# Mutating a minibinder against a Chryseobacterium cupin

The target was a cupin domain-containing protein from Chryseobacterium.

Target sequence: MGKSYLAPLTSNKDVNVPLSNVTFEPGCRNNWHSHTGGQLLIVVGGEGLYQERGKPVRRLKPGDIVEIAPNVEHWHGATADNWFSHLATNGNPQTNQNIWLEAVSDEEFAEANKK

Starting binder sequence: RRDEDLYRAAFTLFTPRGTVNLAFEVDPRTDSFVVYVFGDDPDSVAEAYARIRREDDGPYIEGTVEFKNGSVVTRSVRIERIRDQ

Here is the predicted structure of the unmutated complex.
């Protein structure tokens, strides 16, 4: 699924809001997945794609915030032509579980990139 | 060399014009690196470079950014595996 870059930004467990920067090269995307605690994405660079199961794709730009409700199946990643960077934190971080599902096919990804 | 052998880190810097995002790939065997710069204000960067800094708790990518206005910023990111979960 391409190259991605992870930078954990926080380490103090007493604050209990683990925050990371996640960066995707052009064409890189994650599998369909869900978070039992939900997740926030805060877009800080490039251009991204986000899609929940059964819903249309949403294009993302810097300044956008994505609220991903608990257990909602989704994927996200960079557009085919642009890098994408976001901050991420999960709700209920001490108990959150991530459930990884199928890959986003090249055909699905090509369709998602259409404007 | 193999892409799975490279160390990778990214970070975001904030400027008055927006963000500068940097993605580094560093070969831990040679300290050679590649940097990709993007975001709202990539032209503010004059130079960026990275090296591996090895500590008792593991390796870090140490990235340095020199801005055209003379500012210099260094960040260190501990290398961790990216999870599929």
């Amino acid at each position: 699924m391409g190259k991605s870059y992870l930078a954990p930004l926080t380490s103090n467990k007493d604050v209990n809001v683990p925050l990371s920067n996640v960066t995707f090269e052009p064409g890189c995307r994650n599998n369909w997945h869900s978070h039992t605690g939900g997740q926030l994405l805060i877009v800080v660079g490039g251009e991204g794609l986000y899609q929940e199961r059964g819903k249309p794709v949403r294009r993302l730009k810097p300044g956008d915030i994505v609220e991903i409700a608990p257990n909602v199946e989704h994927w996200h990643g960079a557009t085919a032509d642009n890098w994408f960077s976001h901050l991420a934190t999960n709700g209920n971080p001490q108990t959150n579980q991530n459930i990884w599902l199928e890959a986003v096919s090249d055909e699905e990804f090509a369709e998602a990139n259409k404007k | 060399r193999r892409d799975e052998d490279l160390y990778r880190a990214a970070f975001t810097l904030f400027t008055p014009r927006g963000t500068v995002n940097l993605a580094f790939e560093v070969d831990p065997r040679t300290d050679s690196f590649v940097v990709y710069v993007f975001g709202d204000d990539p032209d503010s960067v004059a130079e960026a470079y990275a090296r591996i800094r090895r500590e008792d708790d593991g390796p870090y990518i140490e990235g340095t950014v020199e801005f055209k206005n003379g500012s210099v910023v260094t960040r260190s990111v501990r290398i961790e595996r990216i999870r599929d979960q």

All structures here were computed, and each mutation's effect was inferred from a model's assessment of the interface rather than measured.

## The binder's first three strands

The first design changed the binder's threonine 12 to valine in strand 1 and tyrosine 36 to leucine in strand 3. The model could not place the starting binder reliably, so neither old residue had known contacts. The pair was predicted to bind more weakly, and its position was just as uncertain. Both mutations removed a hydroxyl group, but neither could be singled out.

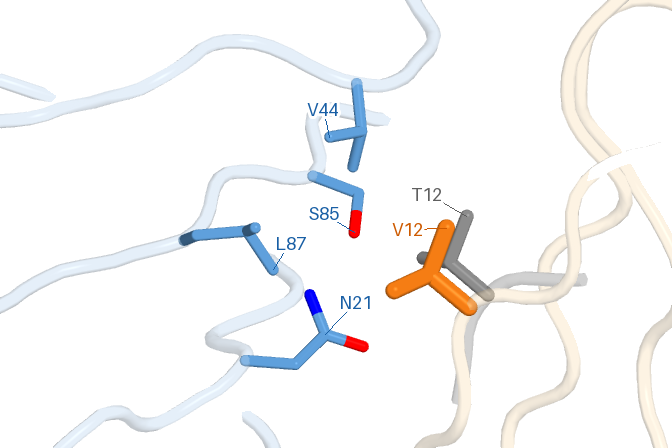
Threonine 12 to valine beside target Asn21, Val44, Ser85 and Leu87, with the old side chain gray, the new one orange and the target's residues blue. Dashes in these pictures mark polar contacts in a single prediction; only those that persist from model to model count as bonds in the text.

Next came alanine 23 to aspartate in strand 2, with aspartate 84 to valine in a loop, again at positions without established partners. Predicted binding was worse than for the starting sequence. No dependable complex emerged to show which mutation was responsible.

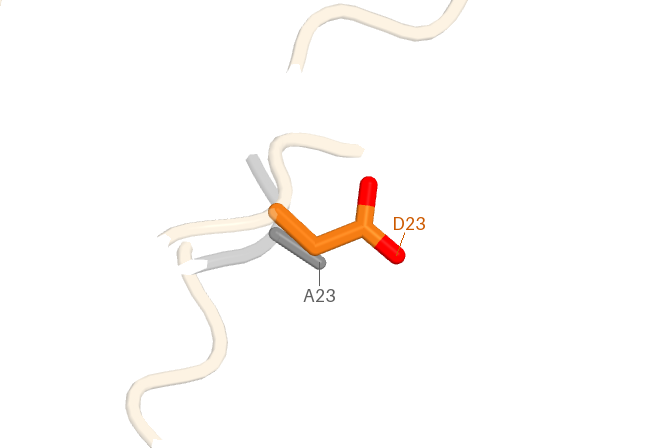
Alanine 23 to aspartate, with the old binder laid onto the new pose and no target residue near enough to draw.

Glutamate 25 to proline altered another strand 2 residue whose contacts were unknown. This design was predicted to bind worse and remained poorly placed. Proline lacks a backbone NH and fits badly within most strands, so it may have disturbed the sheet as well as removing a charge.

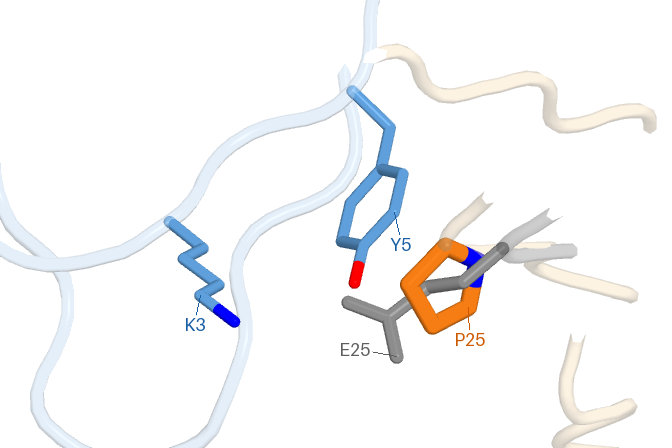
Glutamate 25 to proline, with target Lys3 and Tyr5.

In strand 3, phenylalanine 38 to alanine removed a ring that had no assigned partner. The prediction was for weaker binding. The docking stayed unresolved, though losing so much nonpolar surface was a plausible cause.

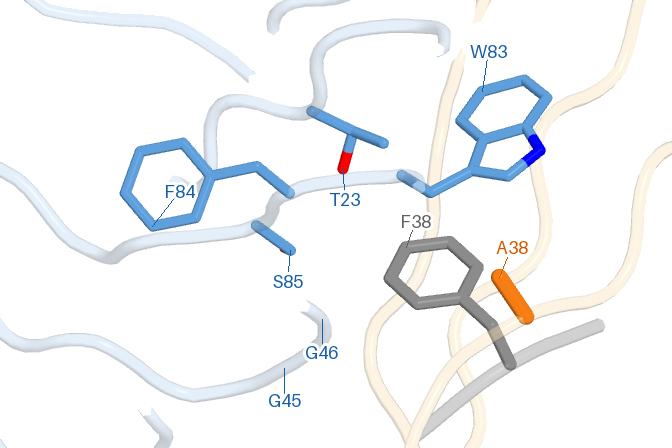
Phenylalanine 38 to alanine, with target Thr23, Gly45, Gly46 and Trp83 to Ser85.

Phenylalanine 38 to leucine replaced the same ring with a branched side chain. It too was predicted to bind more weakly than the start, with no trustworthy pose. Together with the alanine result, this hinted that the position needed the size or flatness of the ring.

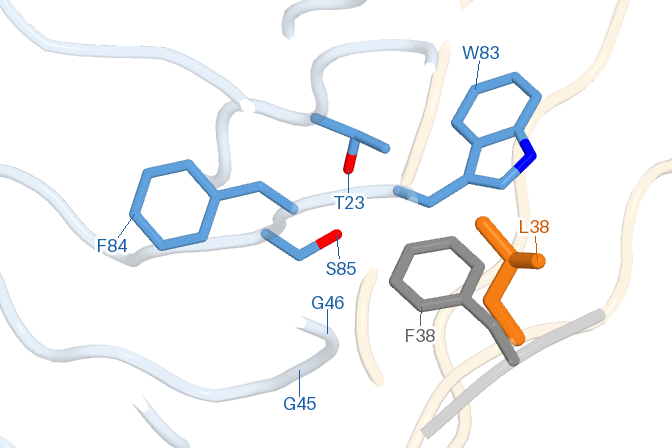
Phenylalanine 38 to leucine, with target Thr23, Gly45, Gly46 and Trp83 to Ser85.

Alanine 23 to tyrosine put a large ring in place of a methyl group with no known contacts. The model expected worse binding and again could not settle on an arrangement. Crowding was one possible explanation. The starting sequence remained the running best.

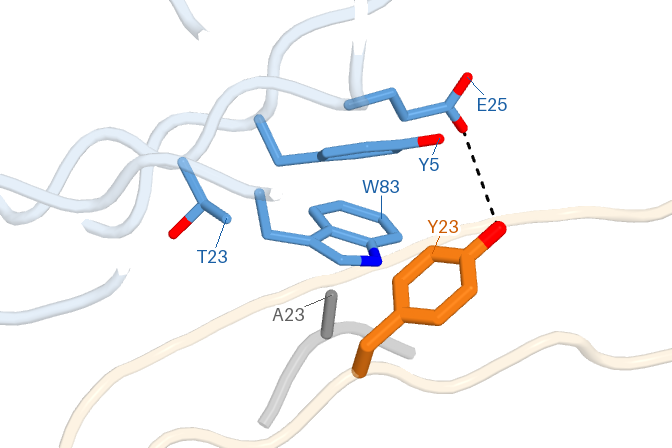
Alanine 23 to tyrosine, with target Tyr5, Thr23, Glu25 and Trp83.

## Strand 1 and its surroundings

Alanine 10 to serine added a hydroxyl in strand 1, where the alanine had no identifiable partner. The design was predicted to bind far more tightly and became the running best. The binder now had a defined position, with Ser10 packed against target Tyr5 and hydrogen bonded to target Thr23. Serine probably suited this spot because it offered a polar partner to the threonine while adding very little bulk.

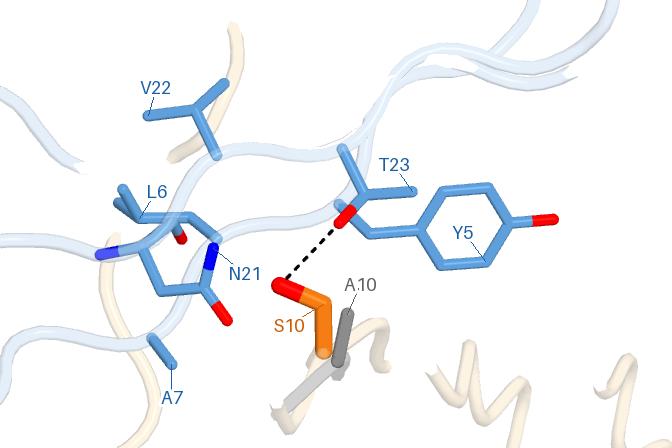
Alanine 10 to serine, with target Tyr5 to Ala7 and Asn21 to Thr23.

With Ser10 in place, the next mutation was alanine 9 to phenylalanine. The alanine had only grazed target Tyr5 and Leu6. Predicted binding improved, and Phe9 joined the running best. Yet the ring brushed the same residues just as lightly. Elsewhere, Ser10 gained a hydrogen bond to target Asn21 and lost its packing on Tyr5, while binder Thr12 lost a backbone hydrogen bond to that same asparagine. The benefit may have come from a small shift of the strand, since the ring's own contacts did not explain it.

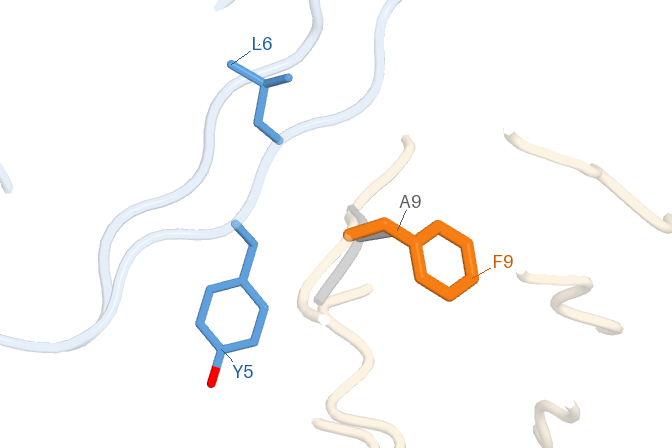
Alanine 9 to phenylalanine, with target Tyr5 and Leu6.

Arginine 8 to lysine was then paired with alanine 23 to leucine. Arg8 had lain against target Lys3 and Tyr5, close to the lysine's positive charge, and Ala23 had nestled against target Tyr5 and Trp83. This design was predicted to bind much worse than the running best, and the defined pose disappeared. Leucine may have been too large beside those rings, or lysine may have been a poor substitute for arginine's flat tip. The paired mutations could not separate these possibilities.

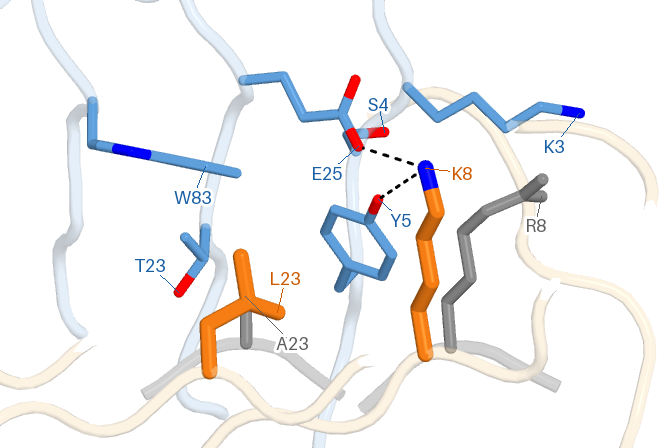
Arginine 8 to lysine and alanine 23 to leucine, with target Lys3 to Tyr5, Thr23, Glu25 and Trp83.

Arginine 8 to histidine changed only the residue resting on target Lys3 and Tyr5. Much weaker binding was predicted. His8 still packed against both, the close approach of like charges was gone, and binder Glu25 gained a hydrogen bond to target Tyr5. Those contacts did not account for the loss, and they showed that relieving an apparent repulsion need not help.

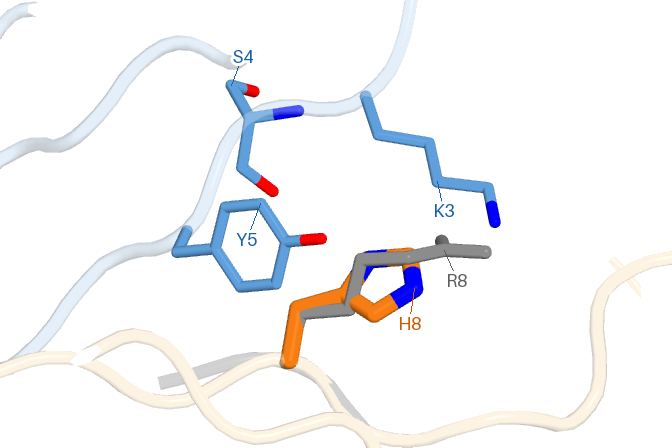
Arginine 8 to histidine, with target Lys3, Ser4 and Tyr5.

Serine 10 to arginine replaced the residue that hydrogen bonded to target Asn21 and Thr23. The result was predicted to bind far more weakly, and the model could no longer place the binder. Arginine can donate hydrogen bonds, but it was probably much too long here. Alanine, serine and arginine together suggested a site that needed both small size and polarity.

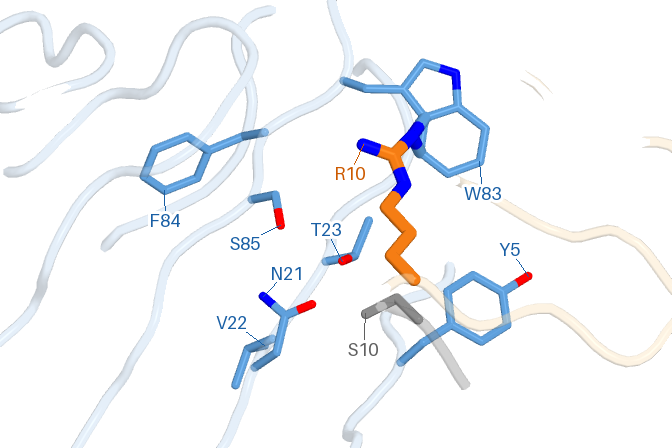
Serine 10 to arginine, with target Tyr5, Asn21 to Thr23 and Trp83 to Ser85.

Another design combined phenylalanine 9 to asparagine with asparagine 21 to tyrosine in binder strand 2. Phe9 had skimmed target Tyr5 and Leu6, while binder Asn21 had hydrogen bonded to the backbone of target Val44. Predicted binding was far worse, with no reliable complex. Tyrosine may have broken that bond and crowded the site, but asparagine is also a poor strand former, so either mutation could have contributed.

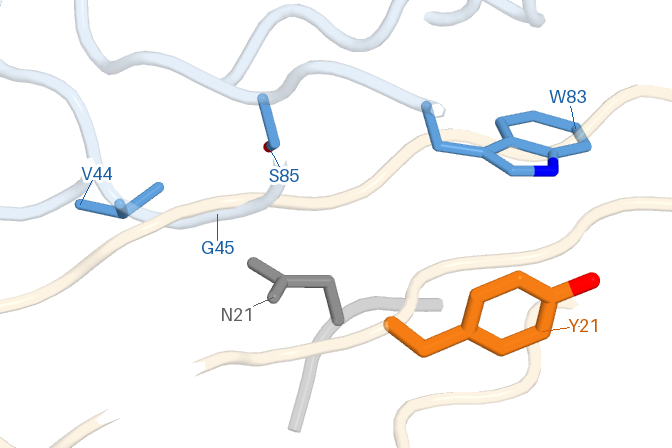
Asparagine 21 to tyrosine, with the variant laid onto the earlier design's pose beside target Val44, Gly45, Trp83 and Ser85.

Arginine 8 to asparagine put a short, neutral side chain where arginine had met target Lys3 and Tyr5. It was predicted to bind much more weakly, and its placement became uncertain. Every replacement of Arg8 had now fared badly, although lysine was never tested alone. Arginine's long reach and flat guanidinium group may have mattered more than its unfavorable charge.

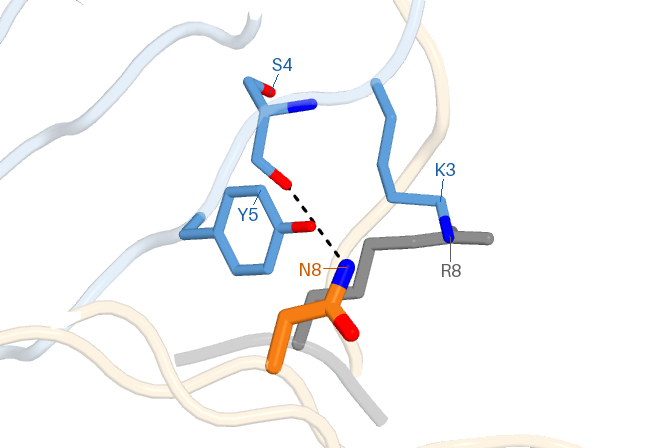
Arginine 8 to asparagine, with target Lys3, Ser4 and Tyr5.

## The edge along target Leu6 to Pro8

Phenylalanine 9 to alanine was combined with valine 77 to alanine in strand 6. Phe9 had made glancing contact with target Tyr5 and Leu6, and Val77 with target Ala7 and Pro8. This design was predicted to bind more tightly and became the running best. Ala77 packed against target Ala7, as did binder Phe11, and binder Glu80 settled against target Pro8. Ala9 lightly touched target Tyr5, Leu6 and Ala7.

Because position 9 had reverted, this sequence differed from the earlier Ser10 design only at position 77. It was also predicted to bind better than that design, which pointed to Ala77 as useful. The smaller side chain probably let this edge sit closer to the target. Whether Phe9 would have helped alongside Ala77 was not tested.

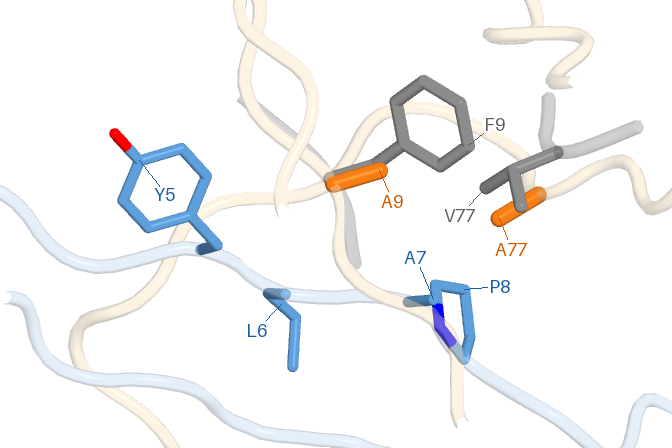
Valine 77 to alanine and phenylalanine 9 to alanine, with target Tyr5, Leu6, Ala7 and Pro8.

Glutamine 85 to tryptophan changed the binder's last residue, which had rested on target Phe24. Predicted binding was essentially unchanged, and the mutation was not kept. Trp85 packed against target Leu6, Val22 and Ala88 and made a backbone hydrogen bond to target Asn30. A chain end is often mobile, which may explain why these new contacts brought no clear gain.

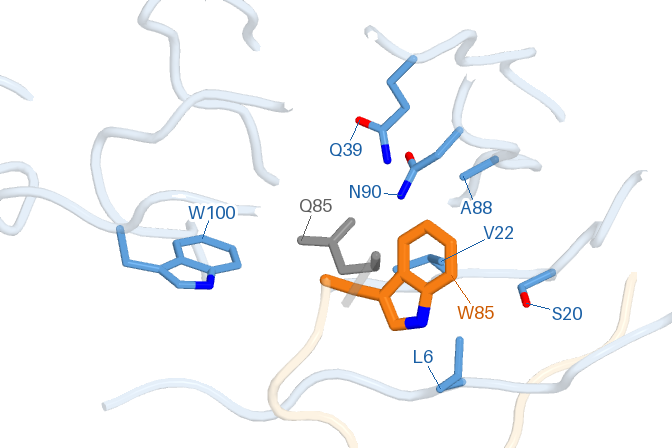
Glutamine 85 to tryptophan, with target Leu6, Ser20, Val22, Gln39, Ala88, Asn90 and Trp100.

## Around the binder's sheet

Aspartate 31 to glycine, in strand 3, removed a side chain with no persistent contact with the target. The design was predicted to bind about as well as the running best, which stayed as it was. Gly31 made no lasting contact either, consistent with a position outside the interface.

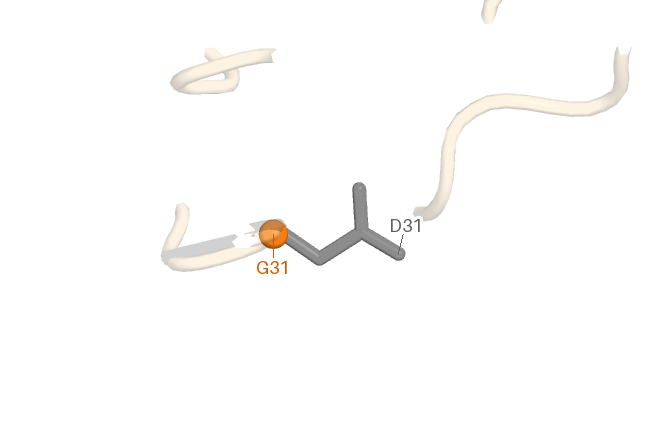
Aspartate 31 to glycine, with no target residue near enough to draw.

Proline 28 to lysine came with tyrosine 36 to lysine. Pro28 sat in a loop without a regular target partner, whereas Tyr36 leaned on target Trp83. The pair made no real difference to predicted binding and was left behind. Lys28 stayed clear of the target, and Lys36 still packed on Trp83. Lysine's long hydrocarbon stem may have stood in for the ring against the tryptophan.

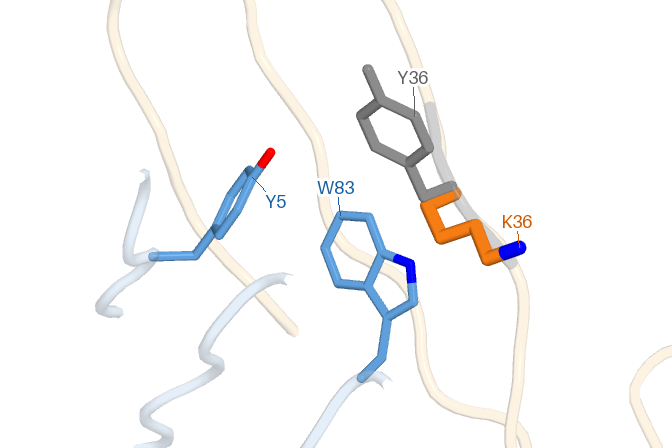
Tyrosine 36 to lysine, with target Tyr5 and Trp83.

Arginine 78 to lysine altered a strand 6 residue that just reached target Pro8. Binding was predicted to stay about the same, so Arg78 was retained. Lys78 touched the proline equally lightly, and binder Gln85 picked up packing against target Leu6. Such a marginal position apparently accepted either positive side chain.

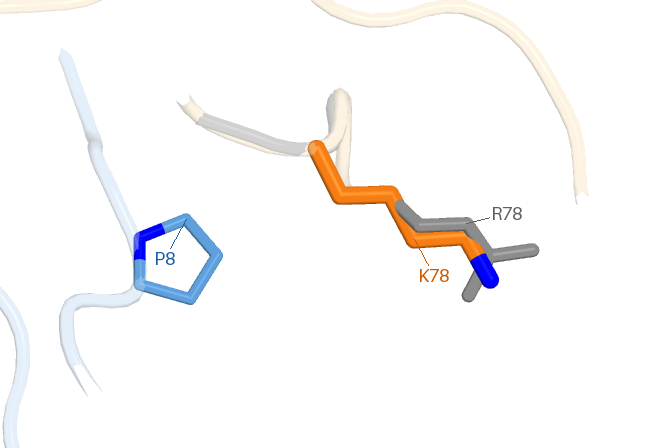
Arginine 78 to lysine, with target Pro8.

Asparagine 21 to methionine changed the binder residue that hydrogen bonded to the backbone of target Val44. This design was predicted to bind worse and was not kept. Met21 packed against target Gly45 but did not make the hydrogen bond. Binder Ser10 also lost its bond to target Asn21, and binder Phe38 lost its packing on Gly45. A compact amide probably suited this stretch of backbone better than a longer nonpolar chain, a reading that also fitted the earlier design containing Tyr21.

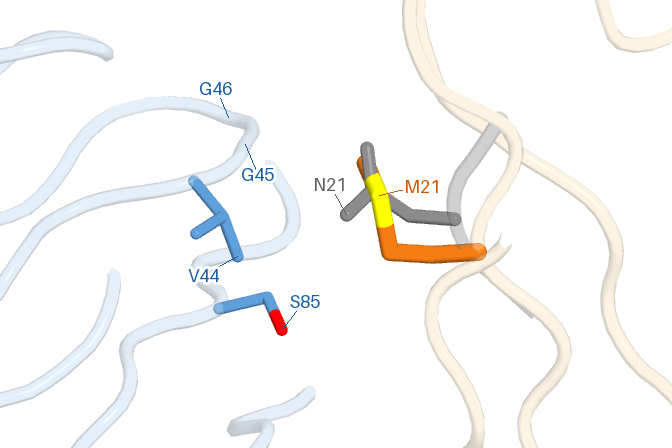
Asparagine 21 to methionine, with target Val44, Gly45, Gly46 and Ser85.

## What this target wants from a binder

The best design overall carried just two mutations, alanine 10 to serine and valine 77 to alanine. It had a confidently modelled interface and was predicted to bind far more tightly than the start.

Final binder sequence: RRDEDLYRASFTLFTPRGTVNLAFEVDPRTDSFVVYVFGDDPDSVAEAYARIRREDDGPYIEGTVEFKNGSVVTRSARIERIRDQ

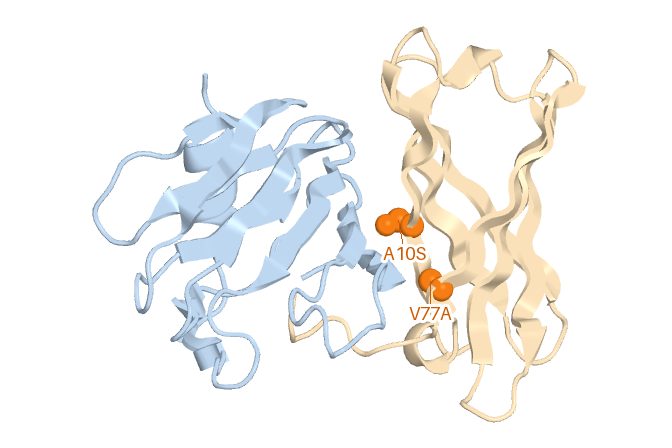
The whole final complex, with the target pale blue, the binder pale orange and the side chains that differ from the start as orange spheres.

The predictions favored a polar center built from short side chains. Binder Ser10 hydrogen bonded to target Asn21 and Thr23, binder Thr12 to target Asn21, and binder Thr19 and Asn21 to the backbone of target Val44. The evidence was strongest for serine at position 10, followed by asparagine at position 21.

Beside that center, they favored a broad ring at binder position 38, where phenylalanine covered target Thr23, Gly45, Gly46, Trp83 and Ser85. They also favored alanine at position 23, against target Tyr5 and Trp83. Both preferences were less certain, because they rested on poorly placed designs or paired mutations. At position 8, arginine was preferred despite the nearby target Lys3, whose charge was probably offset by a salt bridge with binder Glu25.

Along target Leu6 to Pro8, the predictions favored a small residue at binder position 77, with Phe11, Glu80 and Ile82 supplying further packing. Binder positions 28, 31, 36, 78 and 85 tolerated the replacements in the later designs without a predicted gain. The changes to avoid were replacing Arg8, adding bulk at positions 10, 21 or 23, shrinking Phe38 and putting proline at position 25.